A two-helix minibinder against an HPt domain-containing protein

The starting design was a 66-residue minibinder that laid two helices against a largely helical face of an HPt domain-containing protein from Rhodobacterales. All structures and outcomes here were computed, and none was measured in the lab.

Target sequence: MQQIAVLDIEEKVRLESDRLVELYAQLGETGAQDVVCRAMEELAVRLARIDEAFRTCKLSALHKGAKGLIGIAEQVGMQRLADVARDVCACAEDPDPVALGATMARLQRVGDRSLTAVWDLQDLSV

Starting binder sequence: MSDDEIIDALEDIQSYLIRSFLRRSPYMSPEKKKKEQKEARKIIRLLEFIIDRLRRIFRRRRRRRQ

Co-folded model of the target and the binder:
């Protein structure tokens, strides 16, 4: 009987780490921490605004907010968050209430996990 | 497999379903689109229910350990 090797699936975490390493290499520790801190504040504000736009059925504002979130999330290596934000944009362009609602719930969950994960890394860094 | 990895996997399945529908829907007849949308909504709702229940269970387990 031959056993098939099981592959590791760690790509999502690796992408976030690679981006943070690049920031530290380019800006140094203090500069990179400043950029990350400001991006996290901006991400939190944008996530709240996106949620409000969804709750008030303002699809244009929802689309615009989600599109802006993509760039900021990628800047700090939050690739999974950026991917969900792209899904929100796609759902807002051809809206289905069930698909958009599920995607918005996922945005909130991934947003919370992403901000917490980066916050924890900054507490442990230095 | 961690609690967060379980939730991620379920979310990946849901995302795949939604993206697959969105890619195909412009090329469907109205009748096929309505049928597939109805079936996709059932699965999306089931996944949301499962994710919500598991998140509640995982939070309770963490509080008991602490």
């Amino acid at each position: 009987m031959q056993q098939i090797a099981v592959l590791d699936i760690e790509e999502k975490v690796r992408l976030e780490s690679d981006r943070l390493v690049e920031l530290y290499a380019q800006l140094g520790e203090t500069g990179a921490q400043d950029v990350v801190c400001r991006a996290m504040e901006e991400l939190a504000v944008r996530l709240a605004r996106i949620d409000e736009a969804f709750r008030t059925c303002k699809l244009s504002a929802l689309h615009k907010g989600a599109k802006g979130l993509i760039g900021i999330a990628e800047q700090v290596g939050m690739q999974r968050l950026a991917d969900v934000a792209r899904d929100v944009c796609a759902c807002a362009e051809d809206p289905d209430p069930v698909a958009l609602g599920a995607t918005m719930a996922r945005l909130q969950r991934v947003g919370d996990r992403s901000l917490t994960a980066v916050w924890d890394l900054q507490d442990l860094s230095v | 497999m961690s609690d967060d990895e379980i939730i991620d996997a379920l979310e990946d399945i849901q995302s795949y379903l939604i993206r697959s529908f969105l890619r195909r829907s412009p090329y469907m007849s109205p009748e096929k689109k309505k049928k597939e949308q109805k079936e996709a909504r059932k699965i999306i709702r089931l996944l949301e229910f499962i994710i919500d229940r598991l998140r509640r269970i995982f939070r309770r387990r963490r509080r008991r350990r602490q």

On the binder's first helix, Asp8, Glu11 and Asp12 faced a basic patch made by target Arg80, Arg106, Arg109 and Arg113, while binder Arg19 paired with target Asp87. The second helix ran from the target's acidic loop, at Asp94 and Asp96, across Val98 and Ala102 to Arg109. Each step altered the best design so far, the template, and was compared with it.

The first step, tyrosine in place of Arg41 on the second helix, was disfavored by the calculation. The arginine had formed a salt bridge with target Asp96 and rested against Val98, whereas the variant could not be placed reliably. A neutral ring probably could not replace that charge pairing.

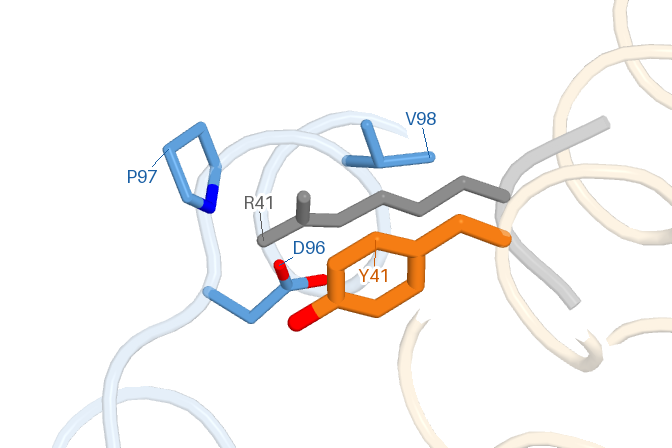
Tyrosine in place of Arg41 near target Asp96 and Val98, with the old side chain gray, the new one orange and target residues blue. Throughout, dashed lines are the polar contacts of just the one model drawn; the text goes by what most predictions agree on, which may be fewer bonds.

Lysine in place of Ile18, on the first helix, scored below the template. The isoleucine had sat against target Ala99, and the variant's position was uncertain. A charged amine was presumably a poor partner for that small nonpolar surface.

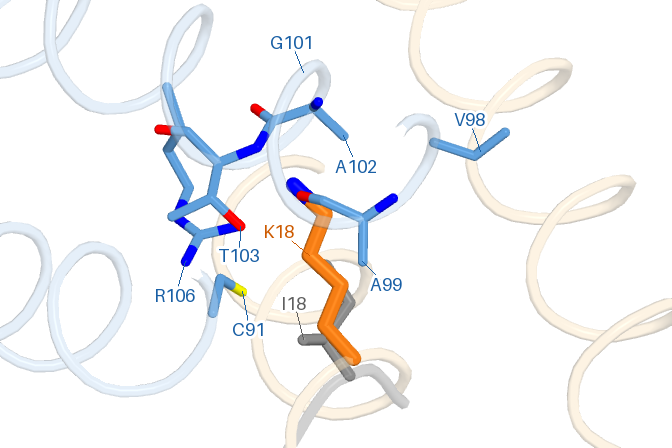
Lysine in place of Ile18, with target Ala99, Ala102 and Arg106.

Tryptophan in place of Asp4, methionine in place of Gln14 and aspartate in place of Arg55 were together computed to be unfavorable. Asp4 and Gln14 had only grazed the target, while Arg55 had leaned on target Arg109 despite their like charges. No dependable complex emerged to show which substitution was responsible.

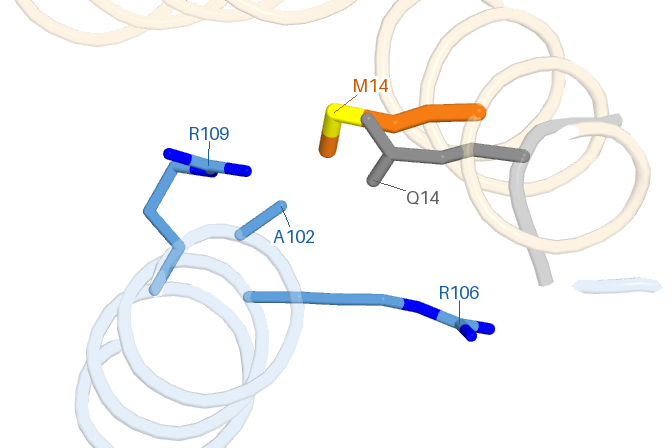
Methionine in place of Gln14, near target Ala102, Arg106 and Arg109.

The next step combined histidine in place of Arg19, glutamine in place of Ile44 and methionine in place of Arg45, and was expected to reduce affinity. Arg19 had paired with target Asp87, and the other two had covered target Val98. Lost charge or poorer packing could have mattered, but the variant docked too uncertainly to tell.

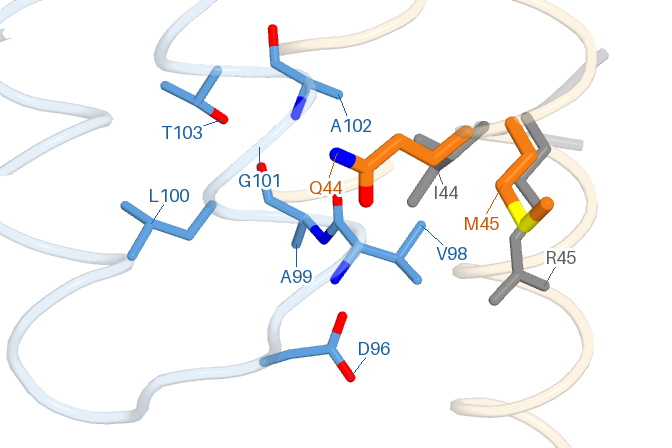
Glutamine in place of Ile44 and methionine in place of Arg45, around target Val98.

The calculation disfavored tryptophan in place of Glu11. This first-helix glutamate had made salt bridges with target Arg80, Arg109 and Arg113, and the variant found no convincing placement. A bulky neutral ring likely left those clustered charges poorly compensated.

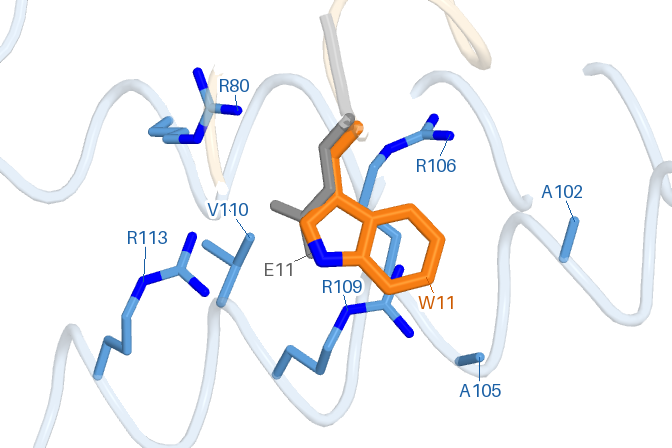
Tryptophan in place of Glu11, among target Arg80, Arg106, Arg109 and Arg113.

With glycine in place of Ile44, the design scored below the template. The side chain that had met target Val98 was gone, and the binding mode became uncertain. Glycine's flexibility may also have weakened the second helix.

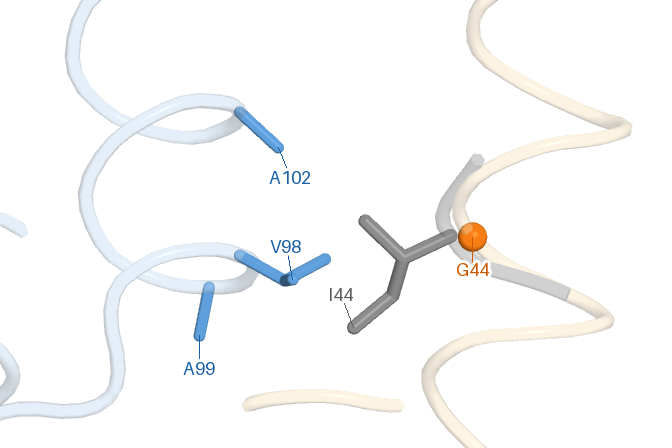
Glycine in place of Ile44, beside target Val98, Ala99 and Ala102.

Glutamate in place of Asp12 scored level with the template and was not kept. The longer acid retained the salt bridge to target Arg80 and, along with binder Glu11, gained one to Arg106. Binder Asp8 meanwhile lost a backbone hydrogen bond to target Arg80, so gains and losses may have canceled.

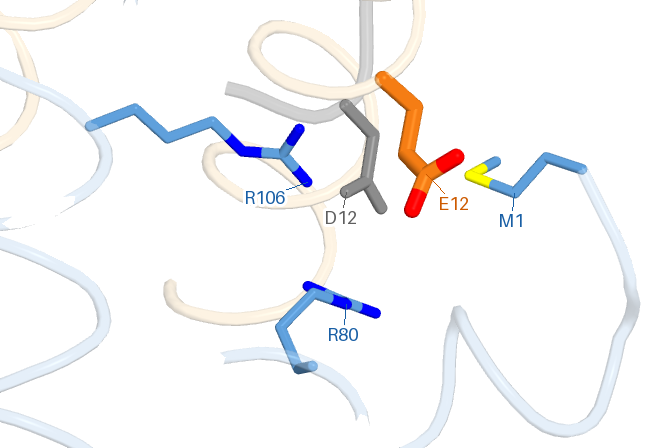
Glutamate in place of Asp12, with target Arg80 and Arg106.

Serine in place of Gln37, on the second helix, was computed to be neutral and was also set aside. The glutamine's hydrogen bond to target Asp96 dwindled to a glancing contact, suggesting that this bond contributed little.

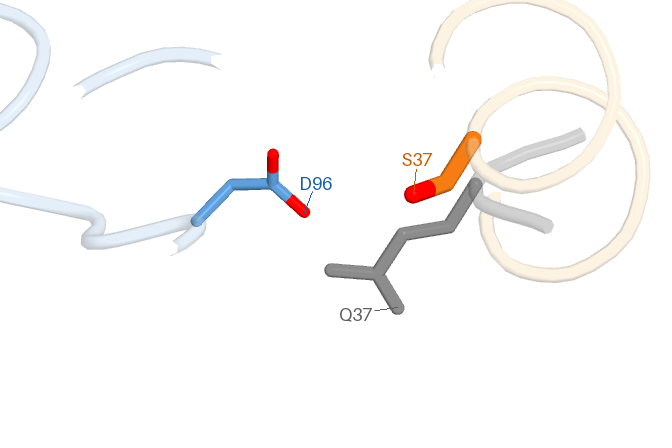
Serine in place of Gln37, beside target Asp96.

Valine in place of Arg41 was expected to reduce affinity. It could not reproduce the salt bridge to target Asp96, and the complex was poorly defined. As with tyrosine, a side chain suited to packing on target Val98 seemed insufficient.

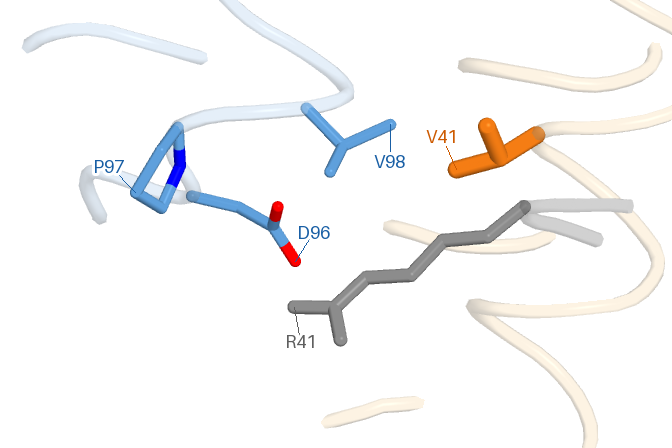
Valine in place of Arg41, near target Asp96, Pro97 and Val98.

Lysine in place of Leu22, late in the first helix, scored far above the template and was carried forward. Leucine had rested on target Ala90; lysine lay along both Ala90 and Cys91 and hydrogen-bonded to the backbone of Asp94. Its hydrocarbon stem apparently preserved the packing while delivering an amine to the acidic loop.

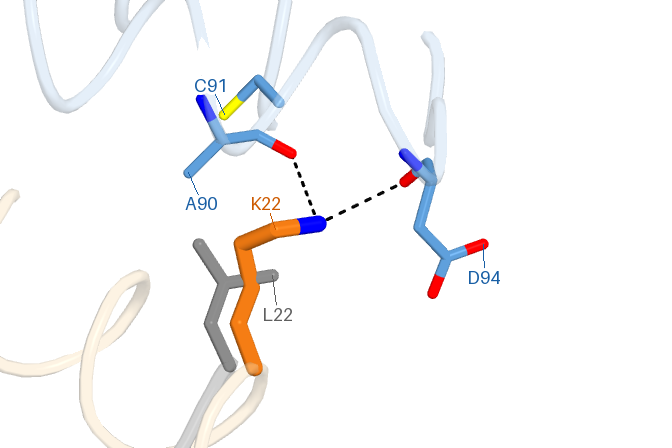
Lysine in place of Leu22, with target Ala90, Cys91 and Asp94.

On this new template, threonine in place of Arg41, glycine in place of Arg45 and threonine in place of Glu48 were jointly disfavored by the calculation. Thr41 still touched target Val98 but offered Asp96 only a hydrogen bond. Gly45 scarcely reached Val98, and Thr48 gave up the salt bridge to target Arg109. Any of these losses could have contributed.

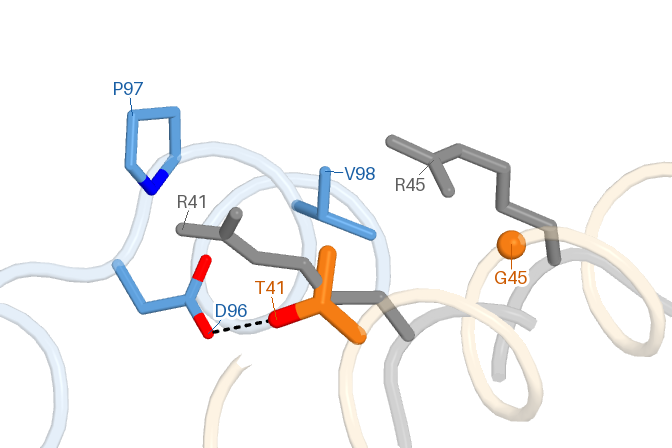
Threonine in place of Arg41 and glycine in place of Arg45, near target Asp96 and Val98.

Glutamate in place of Asp8 was computed to be favorable and joined the template. It kept the salt bridges to target Arg80 and Arg113, though the backbone hydrogen bond to Arg80 disappeared. Binder Asp4 settled against target Arg113, and binder Glu11 against Arg109, so the extra reach may have let the helix seat more comfortably.

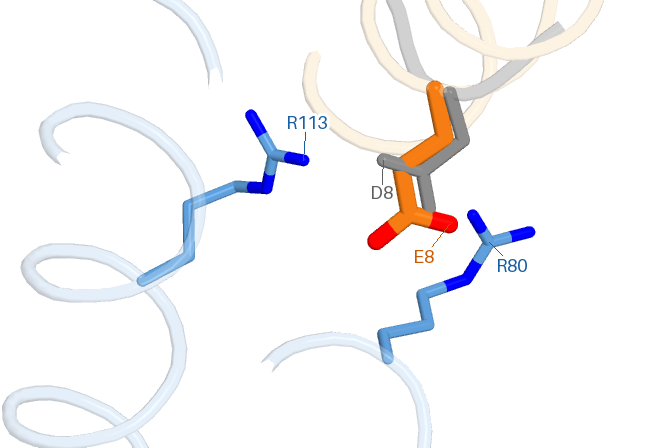
Glutamate in place of Asp8, with target Arg80 and Arg113.

A step with aspartate in place of Glu8, methionine in place of Tyr16 and glutamate in place of Arg24 scored far below the template. Asp8 recovered its earlier contacts, while positions 16 and 24 had no persistent target contact before or after. Undoing the previous substitution probably cost something, but the contacts did not explain so large a drop.

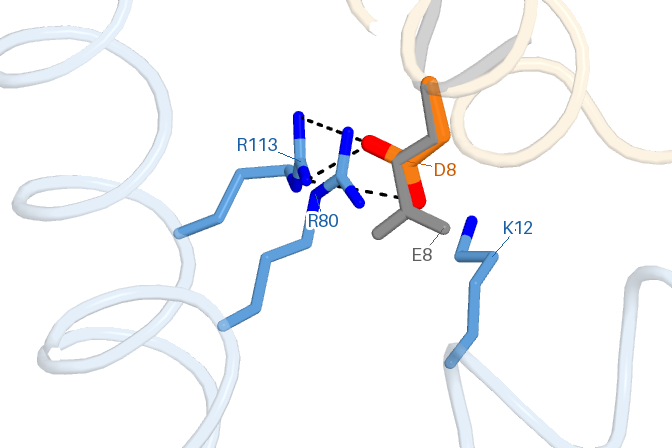
Aspartate in place of Glu8, with target Arg80 and Arg113.

Asparagine in place of Arg41 was strongly disfavored by the calculation. Without the arginine to pair with target Asp96 and lie over Val98, no trustworthy arrangement emerged. Polarity alone seemed no substitute for length and positive charge.

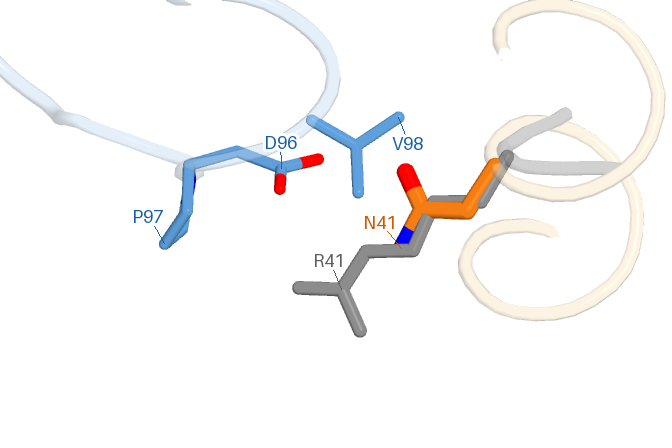
Asparagine in place of Arg41, near target Asp96, Pro97 and Val98.

Alanine in place of Ser15, tryptophan in place of Ile18 and methionine in place of Arg55 were together expected to enhance affinity, and all were kept. Ala15, like the template's serine, only brushed target Asp87 and Arg106. Trp18 extended the packing from target Ala99 to Asp96, and Met55 stayed against target Arg109 without bringing a positive charge. Binder Lys22 traded its packing on target Ala90 and Cys91 for a salt bridge to Asp94. Broader packing, less repulsion and alanine's preference for helices were all plausible contributors, but none was tested alone.

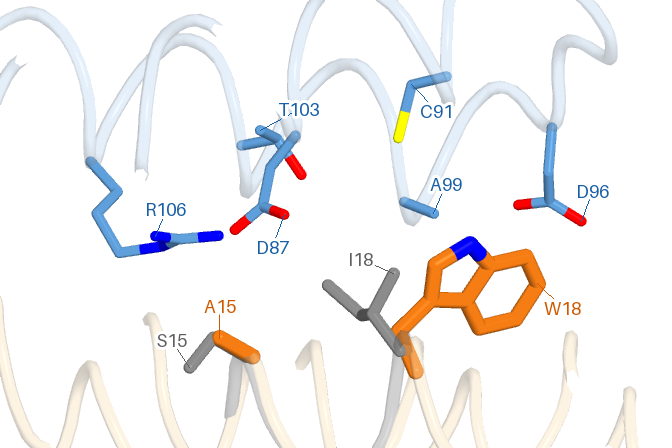
Tryptophan in place of Ile18 and alanine in place of Ser15, with target Asp87, Asp96, Ala99 and Arg106.

Tryptophan in place of Glu48 was computed to be unfavorable. The ring spread over target Gly101, Ala102 and Ala105, but the salt bridge to Arg109 vanished, and binder Glu8 and Glu11 lost theirs to target Arg113. The added surface apparently did not repay the lost charge pairing.

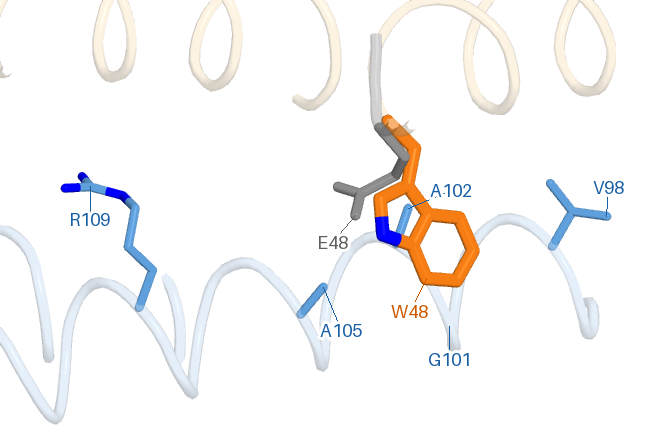
Tryptophan in place of Glu48, near target Gly101, Ala102, Ala105 and Arg109.

Leucine in place of Lys22 scored about the same as the template, so lysine stayed. The salt bridge to target Asp94 was lost and leucine only skimmed Ala90, while binder Arg41 and Ile44 gained packing on target Asp96 and Ala99, respectively. Lysine's earlier advantage thus seemed to depend on context, perhaps mattering less once binder Trp18 also engaged the loop.

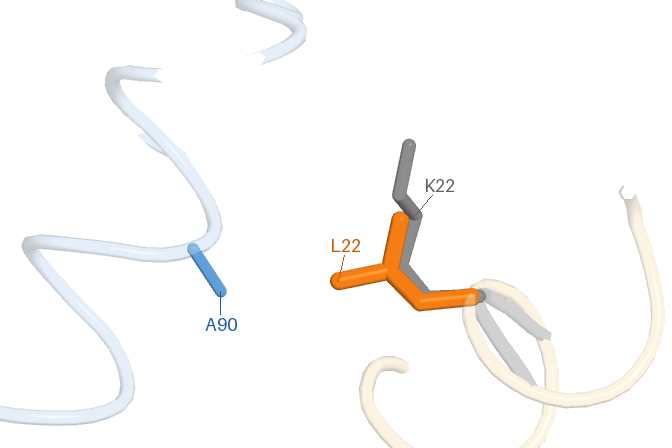
Leucine in place of Lys22, beside target Ala90.

The best design overall carried Glu8, Ala15, Trp18, Lys22 and Met55 as its substitutions. It scored far above the starting design, and its interface was predicted with confidence.

Final binder sequence: MSDDEIIEALEDIQAYLWRSFKRRSPYMSPEKKKKEQKEARKIIRLLEFIIDRLMRIFRRRRRRRQ

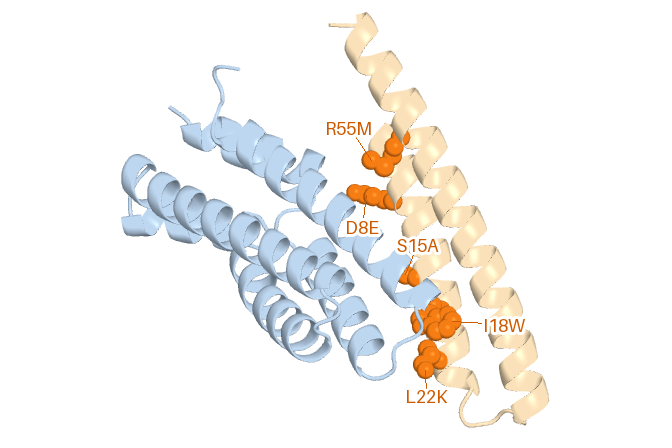
The final complex, with the target pale blue, the binder pale orange and side chains that differ from the start as orange spheres.

For this target, the predictions favor matched charges on either side of a small nonpolar center. The target's arginine patch calls for acids on the binder: glutamate at 8, 11 and 48, and either acid at 12. The target's Asp96 is best met by binder Arg41, where every replacement tried scored lower. Binder Arg19 pairs with target Asp87, though it was never varied alone, and Lys22 suits target Asp94, though leucine did as well in the final setting.

In the center, the predictions favor binder Ile44 against target Val98 and a hydrophobic side chain at 18 over target Ala99, with Trp18, Ala15 and Met55 supported as a set. They argue against lysine at 18, glycine at 44, and trading the salt bridges at 11, 41 or 48 for aromatic bulk.